Interviewer: The target is a PadR family transcriptional regulator from Dermacoccaceae.

Target sequence: MPSSHRSETASPSISTAGLGVLGVVSEGRTHGFAVAVLFATDGELGRVWRIPRPVVYREISRLTDAGLVRSVGVETDGPGPDRTLVEATAAGRRRLHRWLDEPVLRPREARSALLLKLALLDRSDRDATALIAAQRDVFTDRLAGLRAAVQSTDPGSFEHTLALWRVSSTQAILDFLTAITER

Starting minibinder: MSRKEEIEEILQKFKKMKEIAFEILDFLEERYRKADDETGEIIEELMEYLYEVLEEIDELEYYFKKYFN

Co-folded model of the target and the binder:
Amino acid sequence: MPSSHRSETASPSISTAGLGVLGVVSEGRTHGFAVAVLFATDGELGRVWRIPRPVVYREISRLTDAGLVRSVGVETDGPGPDRTLVEATAAGRRRLHRWLDEPVLRPREARSALLLKLALLDRSDRDATALIAAQRDVFTDRLAGLRAAVQSTDPGSFEHTLALWRVSSTQAILDFLTAITER
Amino acid sequence: MSRKEEIEEILQKFKKMKEIAFEILDFLEERYRKADDETGEIIEELMEYLYEVLEEIDELEYYFKKYFN
């Protein structure tokens, strides 16, 4: 009964940019220009993670090819090129919600993917409590390993300094997650 | 070759530039998922530069179309 042996994490994966675009398209019918405005440098989502206009259009095309987004009409009024209206499919919404529930695995993803997930949940008035709890569990486990690395390095070495840096930066993310869960 | 054909050839070059940049971006994104922390930070910086390149190509194409159309 195995269909493809692909998991949602091992297949031709959707980039974080693609999942961000899917998040906006899932909020309601839209077009590439409107999505690009949100992800521009001074846009509401671009302040978290900027996505250039050509990347936005490329991701819409890839999501459409994957069956996660579909065209639902063309807006022809006004100067400039016609605008294709798109919306998320049921499969697209399921894929998005699965991703929004997943914690990021690495501290470097906290500034990017994690903040983007939190922003998308906020925009759609969805509860982030489960994501934040799962995220705390992941980074708490990671911190234990990083502290062990500090103990196993020579205090006078650069390896020890680097280990301390990794502990401190991971702890800062945990402090952030605690702060947003407290009143 | 007509002026219209020459302009269309240049527009195809802008498309090709973006396609090449996307191929490089795909390569970087794939390695980013598997990278250790040090390598991952380097890849992030490369991807940020590539985003800037894509934005500039798109803007240059826009001005080219506006001026030569």

Designer: All structures and binding effects here are predictions and may be mistaken.

Interviewer: With E52D and Y62Q in the binder's second helix, how does the first candidate compare with the start?

Designer: It is predicted to bind better, and both swaps stay. Glu52 only grazes the target's Arg50, whereas the shorter Asp52 forms a salt bridge with it, as does the binder's Glu48 now. Gln62 brushes the target's Arg53, where tyrosine had no lasting contact. Better charge pairing may explain the gain.

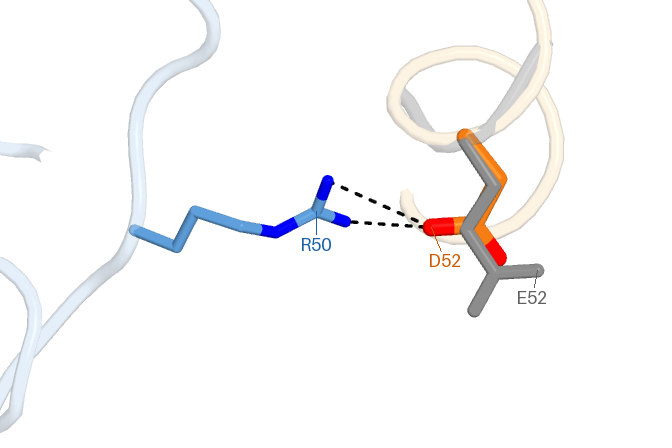
E52D beside the target's Arg50, with the old side chain gray, the new one orange and target residues blue. Only one of the repeated predictions is pictured each time, with dashes for its possible hydrogen bonds; some don't hold up in repeat predictions, and the text doesn't count them.

Interviewer: Do D37E and E55D, also in that helix, improve recognition?

Designer: No, predicted recognition is about the same, so neither is kept. Glu37 retains the salt bridge to the target's Arg108 and trades the one to Arg142 for packing against Pro107 and Arg108. Asp55 still pairs with the target's Arg50 and adds contact with Pro52.

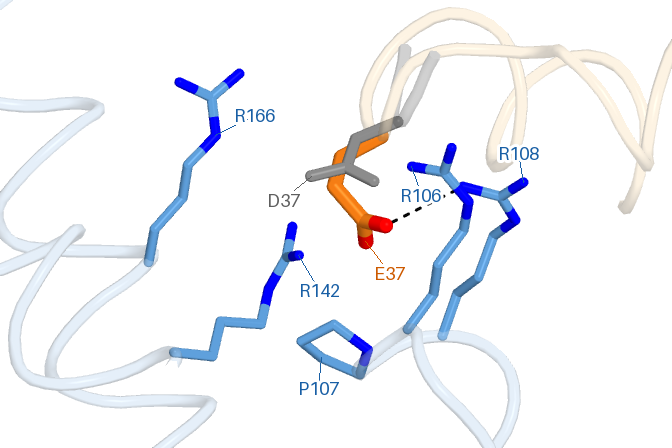
D37E near the target's Pro107, Arg108 and Arg142.

Interviewer: Would E29R and R33E in the first helix, with D37E and L54F in the second, hurt the grip?

Designer: No, they should improve it, and all four carry forward. Arg29 turns a repulsion with the target's Glu59 into a salt bridge, though it sits near the positive Arg58 and Arg62. Position 33 exchanges a hydrogen bond to the target's Ser13 for a backbone one to Arg106, and Glu37 again favors Arg108. Phe54 rests on the target's Pro52, Pro54 and Val55, a nonpolar patch that leucine scarcely reached. No single swap can claim the gain.

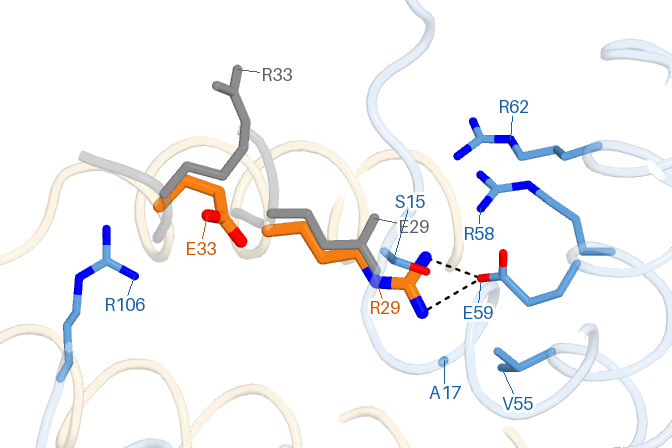
E29R and R33E with the target's Ser15, Arg58, Glu59, Arg62 and Arg106.

Interviewer: How does adding K18L, in the first helix, and E55D compare?

Designer: Predicted binding is better, making this the best design so far. Leu18 lies against the target's Pro54 as lysine did, and Asp55 keeps glutamate's contacts with Arg50 and Pro52. The contacts don't explain the gain, though leucine may suit proline's nonpolar ring better.

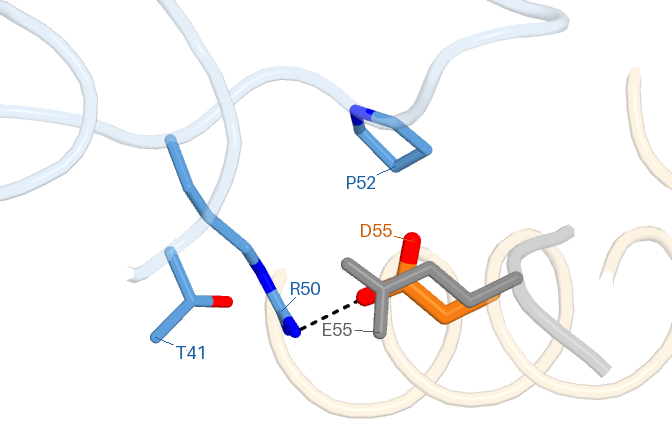
E55D with the target's Thr41, Arg50 and Pro52.

Interviewer: Do D26Y in the first helix and E37L, E41W and D58E in the second improve recognition?

Designer: No, predicted recognition is far worse, with no reliable placement of the binder. Losing the acids that pair with the target's Arg58 and Arg62 (Asp26) and Arg108 (Glu37) may be responsible. But the candidate also lengthens Asp58, the partner of the target's Arg53, and adds bulk at the peripheral position 41.

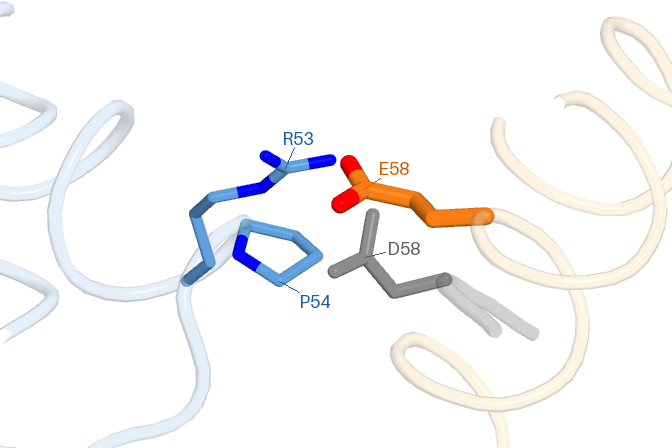
D58E laid onto the earlier design's pose, near the target's Arg53 and Pro54.

Interviewer: Would E30D in the first helix and D36G in the connecting loop hurt the grip?

Designer: Yes, it should weaken greatly, and the binding mode becomes uncertain. Glu30 has no stable target contact, but Asp36 hydrogen-bonds to the target's Arg108 through its backbone. Glycine might loosen that loop, or aspartate might unsettle the helix.

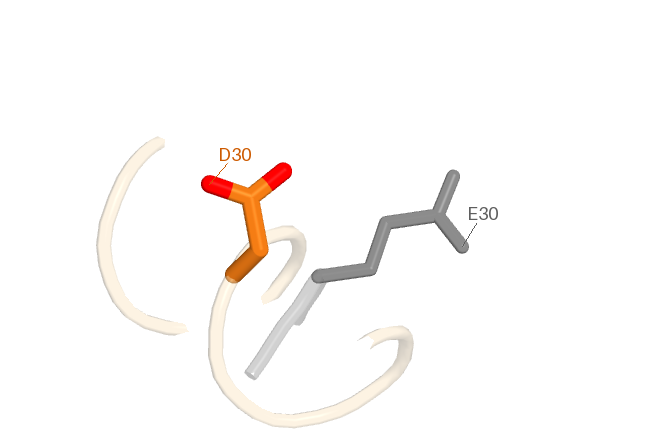
E30D laid onto the earlier design's pose, with no target residue close enough to draw.

Interviewer: How does the binder compare after F22L, in the first helix, and Q62Y?

Designer: It is predicted to bind far worse. Phe22 covers the target's Pro54, Val55 and Arg58, while the smaller leucine reaches only Arg58. Tyr62 gives up glutamine's packing on the target's Arg53. Either loss could matter.

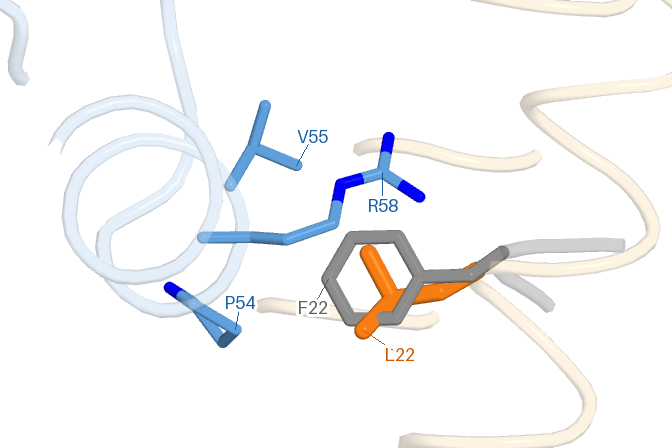
F22L with the target's Pro54, Val55 and Arg58.

Interviewer: Do E33Q and D52N improve recognition?

Designer: No, predicted recognition holds level, and the best design so far stands. Gln33 keeps the backbone bond to the target's Arg106, and Asn52 replaces the salt bridge to Arg50 with a hydrogen bond. These two charges appear dispensable.

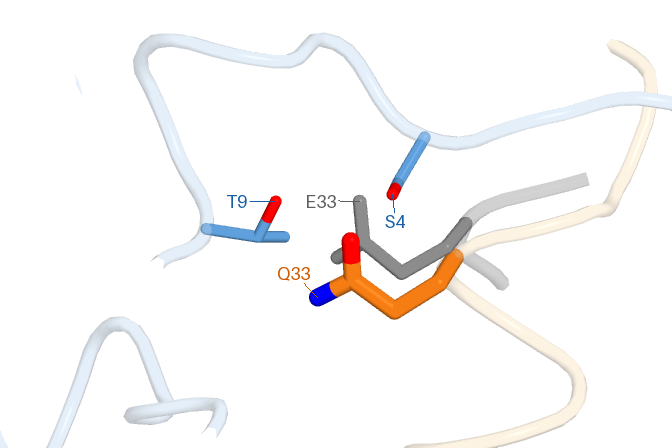
E33Q with the target's Ser4 and Thr9.

Interviewer: Would F22Y, R29H, E37R and Y51R, spread over both helices, hurt the grip?

Designer: Yes, predicted binding falls sharply. Tyr22 hydrogen-bonds to the target's Pro54 backbone but loses Val55, His29 loses the bridge to Glu59, and Arg51 adds contact with Trp49. Arg37 brings positive charge near the target's Arg142 and Arg166, and the binder's backbone bonds to Arg108 from positions 32, 35 and 36 vanish. Repulsion plausibly contributes.

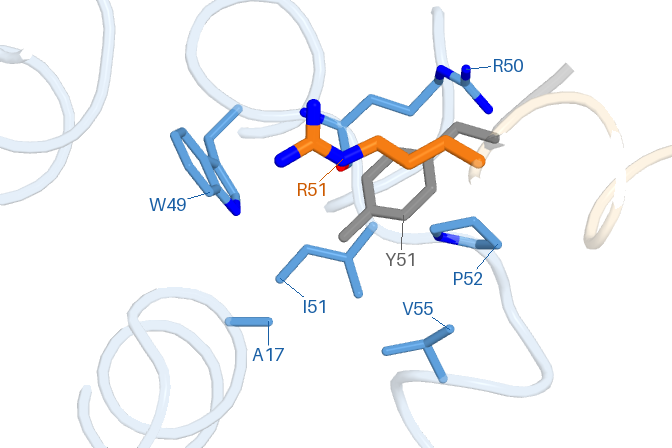
Y51R with the target's Trp49, Arg50 and Pro52.

Interviewer: How does a candidate with F22W and F54L compare?

Designer: It is predicted to bind worse. Trp22 keeps phenylalanine's partners, but Leu54 holds only the target's Pro52, letting go of Pro54 and Val55. The binder's Leu25 also loses the target's Val55, and Asp26 loses Arg62. Thinner coverage of the nonpolar patch is a likely cause.

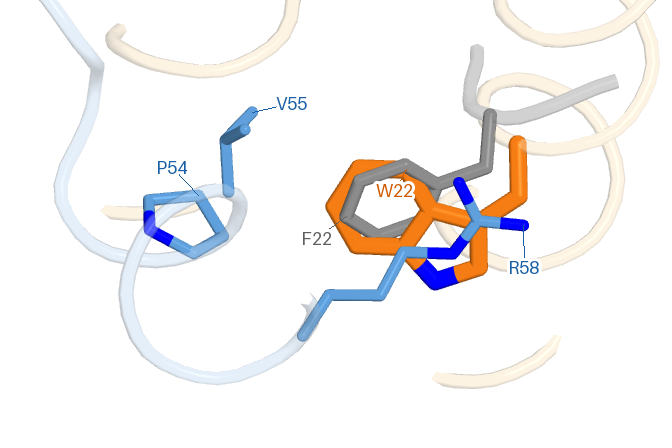
F22W with the target's Pro54, Val55 and Arg58.

Interviewer: Do R29L and Y51Q improve recognition?

Designer: No, it worsens in the prediction. Leu29 drops arginine's links to the target's Ser15 and Glu59. Gln51 packs against the target's Arg50 and Pro52 as tyrosine did, adding a bond to the Arg50 backbone, but the binder's Glu48 loses its salt bridge there.

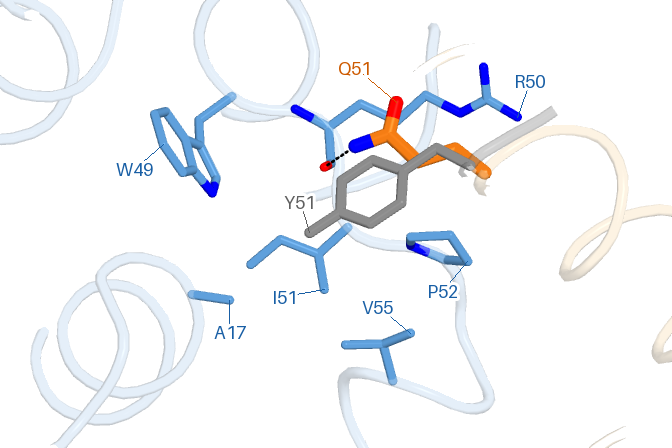
Y51Q with the target's Arg50, Ile51 and Pro52.

Interviewer: Would F22D and D58V hurt the grip?

Designer: Yes, severely by prediction, and no dependable pose emerges. Aspartate puts a charge where Phe22 covered the target's nonpolar Pro54 and Val55, while valine cannot replace Asp58's salt bridge to Arg53. Both look like mismatches.

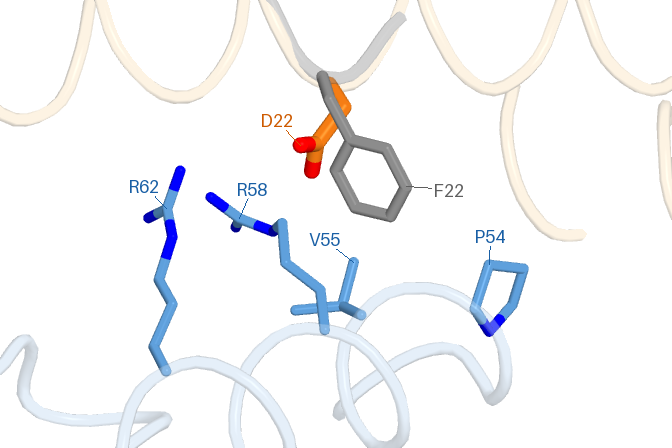
F22D with the target's Pro54, Val55, Arg58 and Arg62.

Interviewer: How does the binder compare after F14Y, in the first helix, and Y51K?

Designer: Predicted binding is worse. Neither ring at 14 engages the target. Lys51 makes the same contacts as Gln51, and again the binder's Asp55 slips off the target's Pro52. Tyrosine's ring may support this region better than a flexible chain, though position 51 never changes alone.

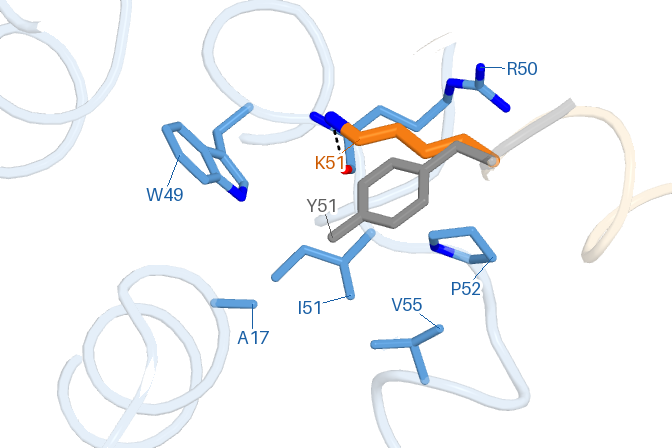
Y51K with the target's Arg50, Ile51 and Pro52.

Interviewer: Do Y32D and E33Y, late in the first helix, improve recognition?

Designer: No, predicted recognition is far worse, and the binder finds no convincing position. Tyr32 both packs against and hydrogen-bonds to the target's Arg108, and aspartate is probably too short to do the same. Tyr33 might also disturb the backbone bond to the target's Arg106.

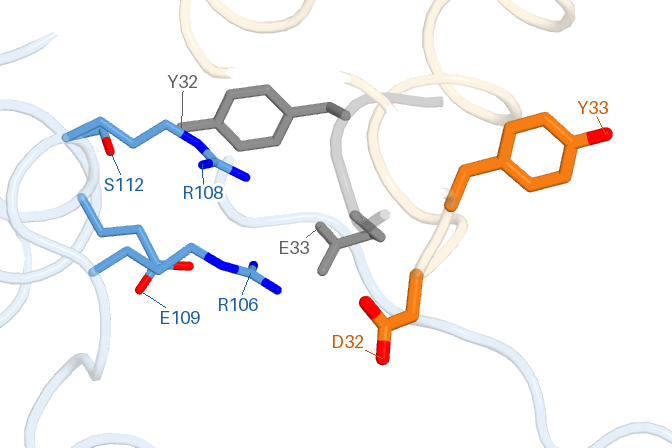
Y32D and E33Y laid onto the earlier design's pose, near the target's Arg106 and Arg108.

Interviewer: Would L25E and E33S, both in the first helix, hurt the grip?

Designer: Yes, it should weaken greatly. Glu25 gains a salt bridge to the target's Arg58, but abandons leucine's packing on Val55 and sits near the negative Glu59. Ser33 keeps the backbone bond to the target's Arg106, while the binder's Asp36 and Glu37 lose contacts with Arg108. The new bridge apparently cannot compensate.

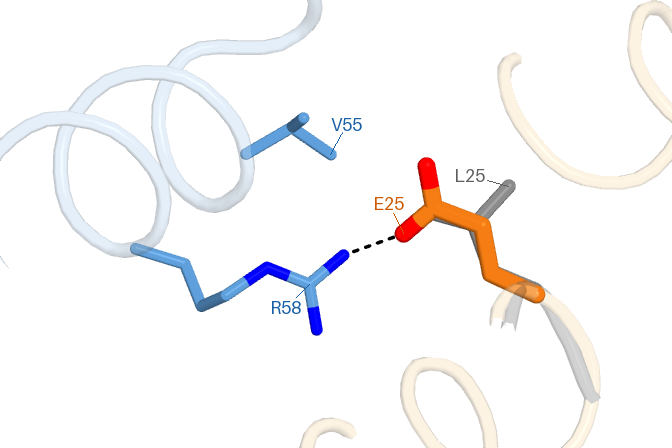
L25E with the target's Val55 and Arg58.

Interviewer: How does L25Y with E38R, in the second helix, compare?

Designer: It is predicted to bind far worse. Tyr25 merely skims the target's Ala17, Val55 and Arg58, suggesting a poorer fit than leucine. Reversing the charge at 38 removes a salt bridge to the target's Arg166.

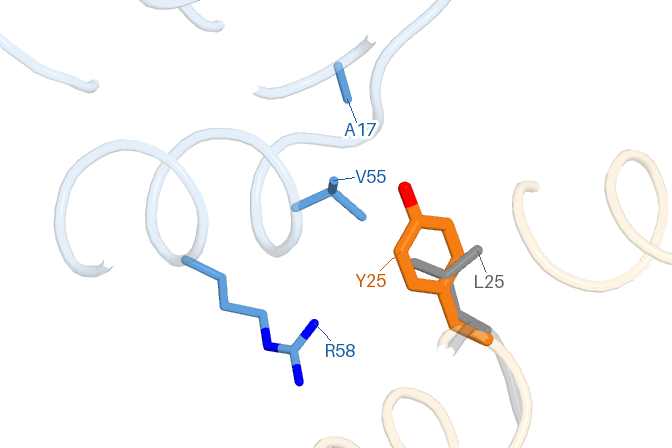
L25Y with the target's Ala17, Val55 and Arg58.

Interviewer: Do E37Q and D58L improve recognition?

Designer: No, predicted recognition drops steeply. Gln37 still touches the target's Arg108 and Leu58 still touches Arg53, but both salt bridges are gone, as is position 58's packing on Pro54. Charge probably matters at one or both sites.

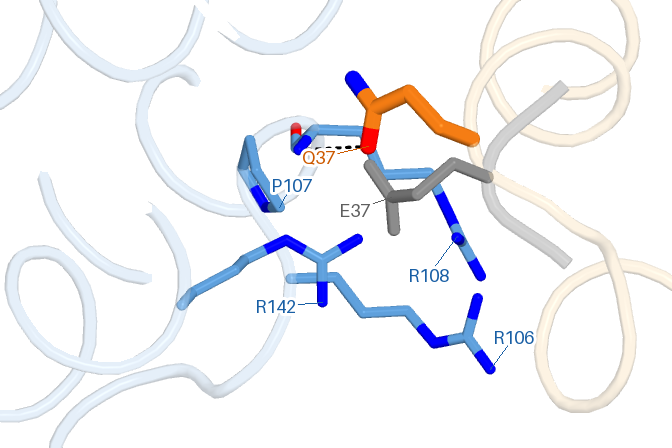
E37Q with the target's Pro107, Arg108 and Arg142.

Interviewer: Would L25V and Y32Q hurt the grip?

Designer: Yes, the predicted loss is large. The shorter Val25 no longer holds the target's Val55, and Gln32 loses all of tyrosine's contacts with Arg108. The binder's Glu37 and Glu44 gain salt bridges, seemingly too little in return.

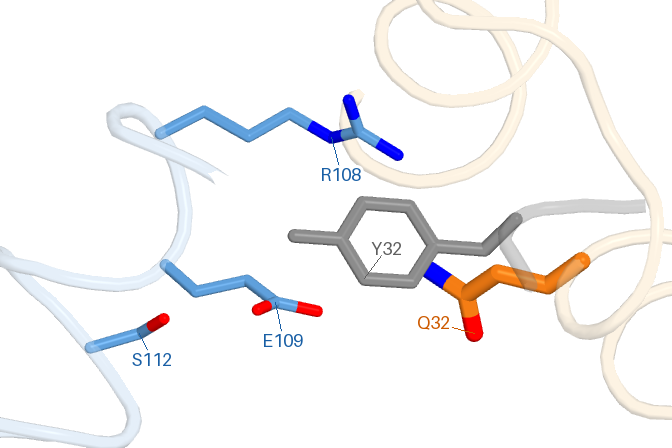
Y32Q with the target's Arg108, Glu109 and Ser112.

Interviewer: Which design comes out best overall?

Designer: The fourth candidate, carrying K18L, E29R, R33E, D37E, E52D, L54F, E55D and Y62Q. It is predicted to bind far better than the start, with a confidently modelled interface.

Final sequence: MSRKEEIEEILQKFKKMLEIAFEILDFLRERYEKADEETGEIIEELMEYLYDVFDEIDELEQYFKKYFN

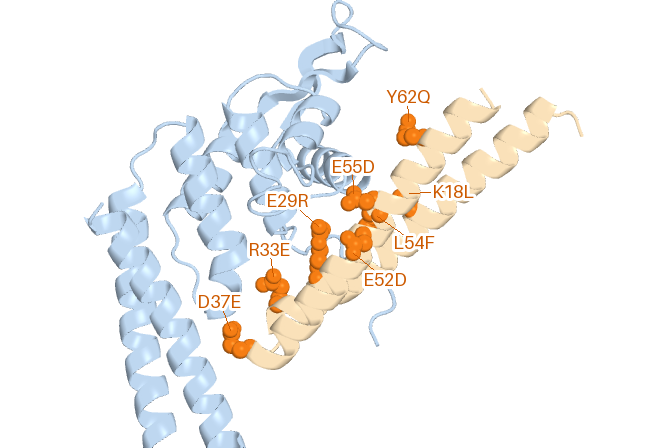
The whole final complex, with the target pale blue, the binder pale orange and side chains that differ from the start as orange spheres.

Interviewer: What does this target want from a binder?

Designer: The predictions favor nonpolar cover for the target's Pro52, Pro54 and Val55, supplied by the binder's Leu18, Phe22, Leu25, Tyr51 and Phe54. Around that patch they favor acids facing the target's arginines: Asp26 for Arg58 and Arg62, Glu37 for Arg108, Glu38 for Arg166, Asp58 for Arg53, and Glu48 and Asp55 for Arg50. The binder's Arg29 answers the target's Glu59, while Tyr32 and the following loop hold Arg108. Positions 33 and 52 tolerate neutral amides.

Because the swaps come in groups, individual roles remain inferences. Still, the predictions argue against shrinking or charging the nonpolar residues, replacing Tyr32, putting glycine at 36, or removing or reversing the negative charge at 26, 37, 38 and 58.